# Shaping an antibody against a Fluviicoccus adhesin-like protein

The target, a surface-adhesin protein E-like domain-containing protein from Fluviicoccus: MRILPLALLAALPLLAHAETWSPAASRDGDTWTVDTDSIKSLTVAGKTVKQVSVRAKYKEITEDLGRQYNEVQTTDIYDCAGNTSATREEKQSLSGKPVHSRTTPDDQLEYIDIFPNTASADIAKVVCGK

The starting antibody Fv: VH: EVQLVESGGGLIQPGGSLRLSCAASGFDFSYNYMSWVRQAPGKGLEWVSVIKLFGRTSYADSVKGRFTISRDNSKNTLYLQMSSLRAEDTAVYYCARNYRNSLAYWGQGTMVTVSS VL: DIQMTQSPFTLSASVGDRVTITCRASQSIGKYLNWYQQKPGKAPKLLIYAADELRSGVPSRFSGSESGTDFTLTISSLQPEDFATYYCQQYYDETFTFGQGTKVEIK

H: and L: mark the antibody's heavy and light chains, each numbered sequentially; target residues have no prefix. The site combines a nonpolar loop stretch (I112, F115, P116), a strand surface (V72, T74, T87) and charged residues including D30, D64, R102 and E110. Nothing here is measured: all structures and effects on binding are computed. Each design mutates the best so far, called the incumbent.

## The heavy-chain loops and their surroundings

Is it true that H:Y33W with H:G55F would leave binding unaffected?

Prediction: No, binding would drop sharply. Originally H:Y33 lies against I112 and F115, and the H:G55 backbone hydrogen-bonds to D64. The mutant cannot be placed reliably, so crowding by the larger side chains is only a guess.

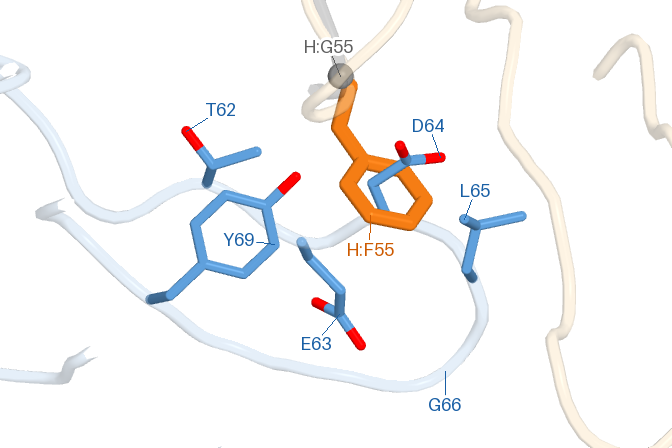
H:G55F overlaid on the earlier pose near D64, L65 and Y69, with the old side chain gray, the new orange and target residues blue. Dashes in these pictures mark polar contacts in a single prediction; only those that persist from model to model count as bonds in the text.

How would you characterise the impact of H:N32Y with H:N98Y on the bound state?

Prediction: It is greatly stabilised, and this design becomes the incumbent. H:Y32 keeps asparagine's hydrogen bond to E110 and adds packing against E110 and I112. H:Y98 reaches F115, where asparagine had no lasting contact. Together the rings probably bury enough surface to outweigh the lost salt bridge between H:R97 and E110.

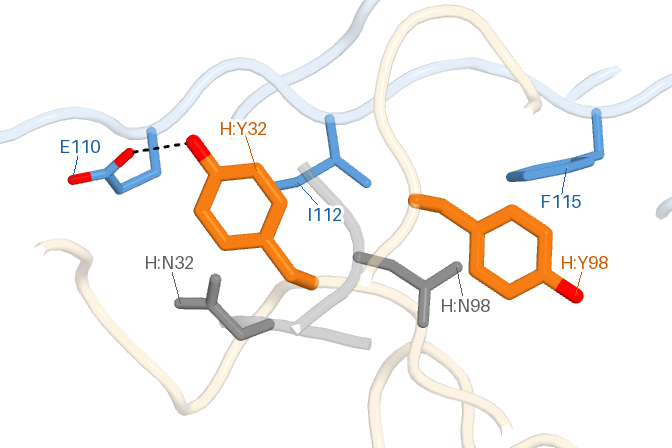
H:N32Y and H:N98Y beside E110, I112 and F115.

What is the binding consequence of H:F29V, H:S58D and L:R55E?

Prediction: Enhanced binding; all three join the incumbent. None of these positions steadily touches the target before or after. H:Y31 shifts from T87 toward E110 and H:D28 loses its salt bridge to R102, but the contacts do not explain the gain.

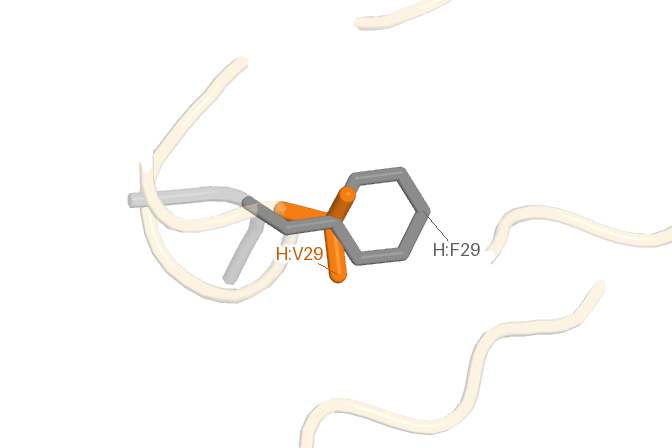
H:F29V, with no target residue near enough to draw.

Would H:Y33A with L:Y32F leave binding unaffected?

Prediction: No, binding would fall steeply. Alanine loses tyrosine's contact with F115, and neighbouring H:Y32 loses its E110 hydrogen bond and I112 packing. L:F32 still meets P116, making the missing heavy-chain ring the likelier cause.

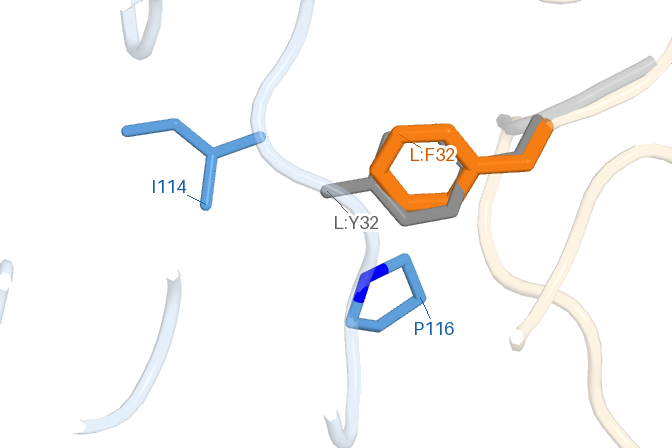
L:Y32F near I114 and P116, with the old binder overlaid on the new pose.

## The strand surface and the I112 loop

How do H:Y31Q, H:I51K and H:F54S affect the bound state?

Prediction: It is destabilised. H:S54 keeps the backbone hydrogen bond to Y69 but gives up the ring's packing across V72, T74, T87 and E90. H:Q31 only grazes R102 and E110 and loses tyrosine's hydrogen bond to T104. A new salt bridge from H:K51 to D64 apparently cannot compensate.

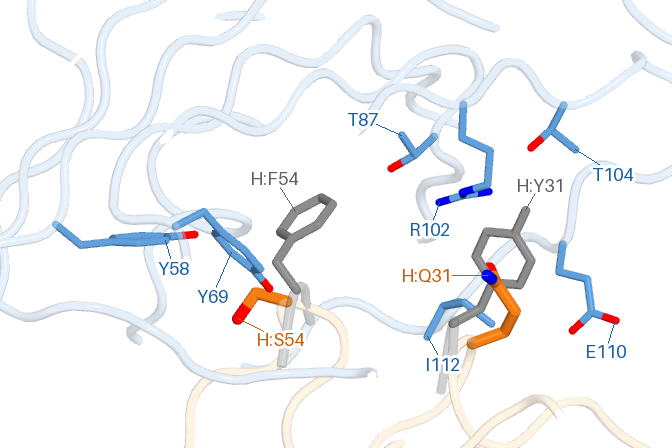
H:F54S and H:Y31Q with Y69, T87, R102, T104 and E110.

How would you summarise binding after H:R100Y and H:N101K?

Prediction: Reduced binding. H:K101 gains a salt bridge and backbone hydrogen bond to D113, but loses asparagine's F115 packing and bond to the I114 backbone. H:Y100 loses arginine's backbone bond to D113. Close fit along this loop may matter more than pairing charges.

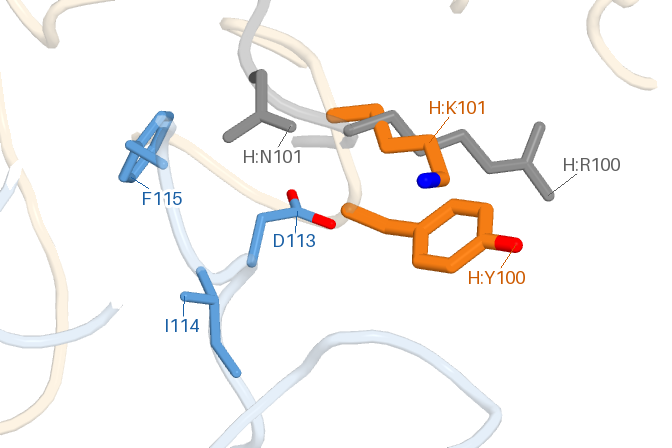
H:N101K and H:R100Y beside D113, I114 and F115.

Is it true that H:L53N with L:E55R would leave binding unchanged?

Prediction: No, binding would drop. H:N53 still touches I112, though a polar amide probably suits that hydrocarbon less than leucine does. L:E55R reverses an inherited mutation without making steady contact, and H:N101 loses its bond to I114. Either mutation could be responsible.

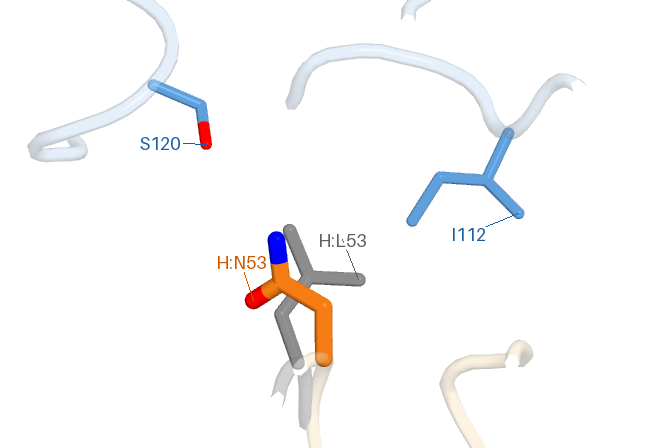
H:L53N near I112 and S120.

What impact do H:Y98F and L:Y32R have on the bound state?

Prediction: It is strongly destabilised. H:F98 lacks only tyrosine's hydroxyl, yet no longer rests on F115, and H:Y32 loses its E110 hydrogen bond and I112 packing. L:R32 still meets P116, but puts a charge against a nonpolar ring. Both may disturb how the loop is seated.

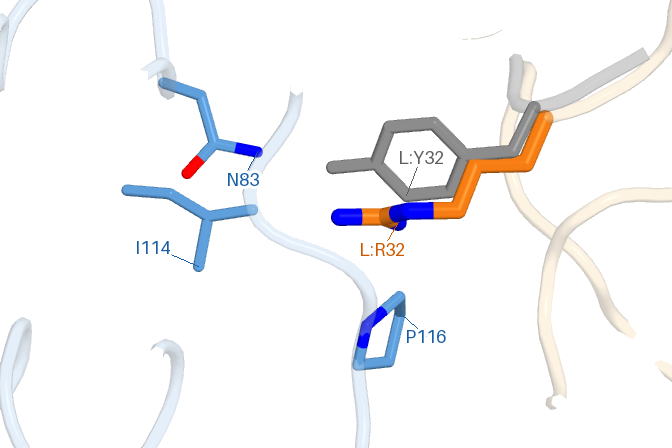
L:Y32R near N83, I114 and P116, with the old binder overlaid on the new pose.

## Around D64 and Y58

What do H:Y31V, H:G55E and H:Y98N mean for binding?

Prediction: Greatly reduced binding. Replacing glycine with glutamate brings negative charge beside D64, which loses its salt bridge to H:R71, so repulsion plausibly contributes. H:V31 keeps tyrosine's contact with E110 but loses R102 and T104. H:N98 still touches F115, though without a ring.

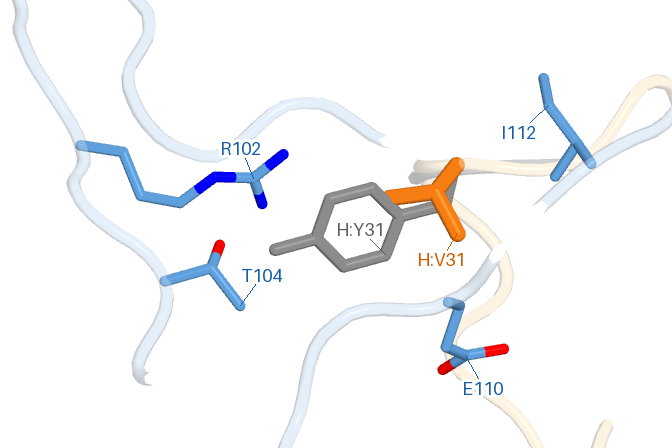
H:Y31V with R102, T104, E110 and I112.

Would binding be unaffected by H:L53Q, H:F54H and H:R56I?

Prediction: No, it would weaken. H:I56 stays against Y58 but cannot reproduce arginine's salt bridge to D30 or hydrogen bond to T62. H:H54 retains Y69 and T87 while releasing V72, T74 and E90. H:Q53 keeps I112 and adds a hydrogen bond to S120, seemingly too little in return.

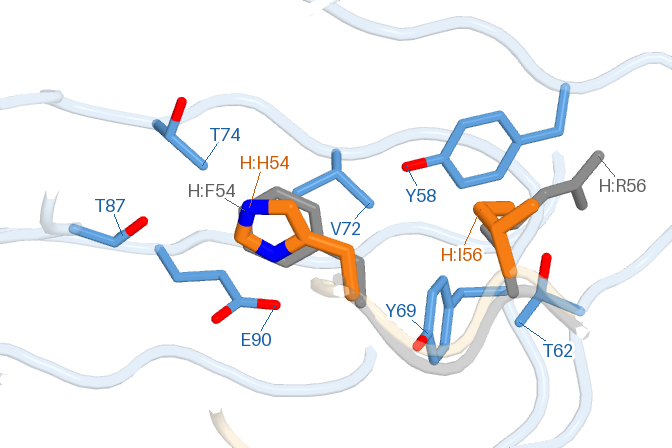
H:F54H and H:R56I with Y58, T62, V72, T74, T87 and E90.

## The light chain at P116

How would you characterise the bound state after L:Y32F and L:Y92T?

Prediction: It is essentially unaltered, and the incumbent stays. L:F32 preserves packing on P116, suggesting that the hydroxyl is dispensable and pointing further toward H:Y33A in the earlier pairing. L:T92 loses packing against N117 but keeps the backbone hydrogen bond, which needs no ring.

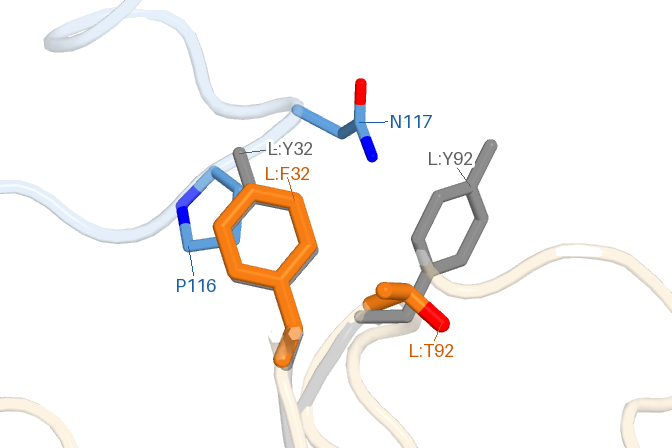
L:Y92T and L:Y32F beside P116 and N117.

What is the binding consequence of H:R56K with L:Y91F?

Prediction: Reduced binding. L:F91 keeps P116 and adds F115. H:K56 preserves the D30 salt bridge but loses Y58 and T62, suggesting that arginine's flat, hydrogen-bonding guanidinium group supplies more than charge.

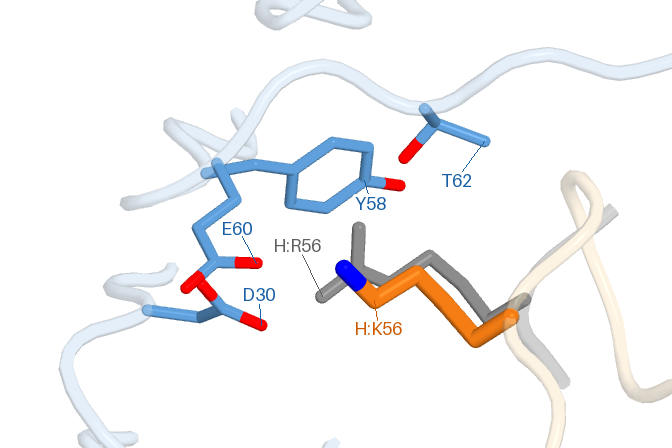
H:R56K with D30, Y58, E60 and T62.

## The heavy chain from R102 to F115

Is it true that H:S30W with H:N101R would leave binding unaffected?

Prediction: No, binding would drop substantially. H:W30 leans on R102 but loses serine's hydrogen bond to it and contact with L65. H:R101 trades asparagine's I114 and F115 contacts for a backbone bond to D113. Both positions may be too confined for large side chains.

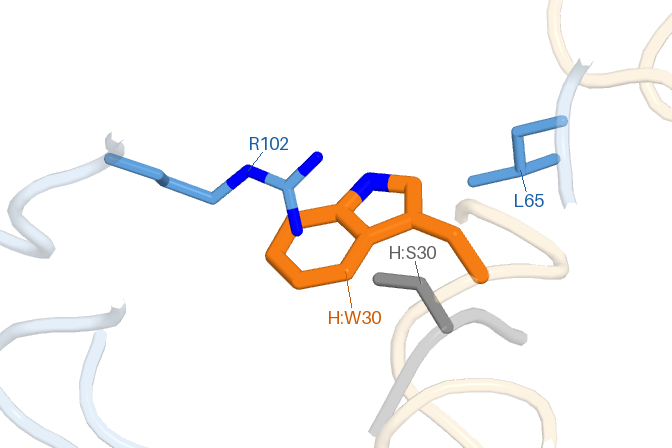
H:S30W near L65 and R102.

How do H:Y33R, H:L53W and H:G55N affect the bound state?

Prediction: It is severely destabilised. In the incumbent, H:Y33 meets F115, H:L53 meets I112 and H:G55 skims D64. The mutant has no dependable pose, so misplaced charge, excess bulk and lost glycine flexibility remain conjectures.

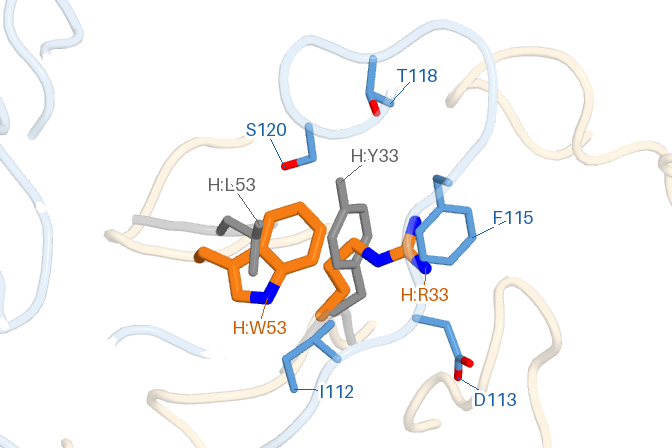
H:Y33R and H:L53W overlaid on the earlier pose near I112, D113 and F115.

## The whole interface

The best design carries H:F29V, H:N32Y, H:S58D, H:N98Y and L:R55E, and is predicted to bind far better than the start, with a confidently modelled interface.

Its sequence: VH: EVQLVESGGGLIQPGGSLRLSCAASGFDVSYYYMSWVRQAPGKGLEWVSVIKLFGRTDYADSVKGRFTISRDNSKNTLYLQMSSLRAEDTAVYYCARYYRNSLAYWGQGTMVTVSS VL: DIQMTQSPFTLSASVGDRVTITCRASQSIGKYLNWYQQKPGKAPKLLIYAADELESGVPSRFSGSESGTDFTLTISSLQPEDFATYYCQQYYDETFTFGQGTKVEIK

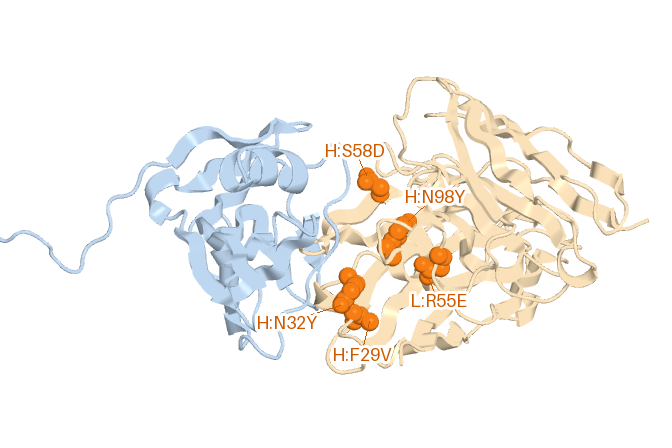
The final complex, with the target pale blue, the binder pale orange and mutated side chains as orange spheres.

Because mutations come in groups, preferences at single positions are inferred. The predictions favor aromatic cover from E110 to P116: tyrosines at H:32, H:33 and H:98, supported by nonpolar H:L53 and rings at L:32, L:91 and L:96. They also favor H:Y31 against R102, H:F54 across the strands, arginine at H:56 for D30, Y58 and T62, and compact hydrogen-bonding residues at H:30 and H:101.

They tolerate L:Y32F with L:Y92T, but disfavor stripping the heavy chain's contacting rings, placing bulk or negative charge at H:G55 beside D64, and trading close packing for a new salt bridge.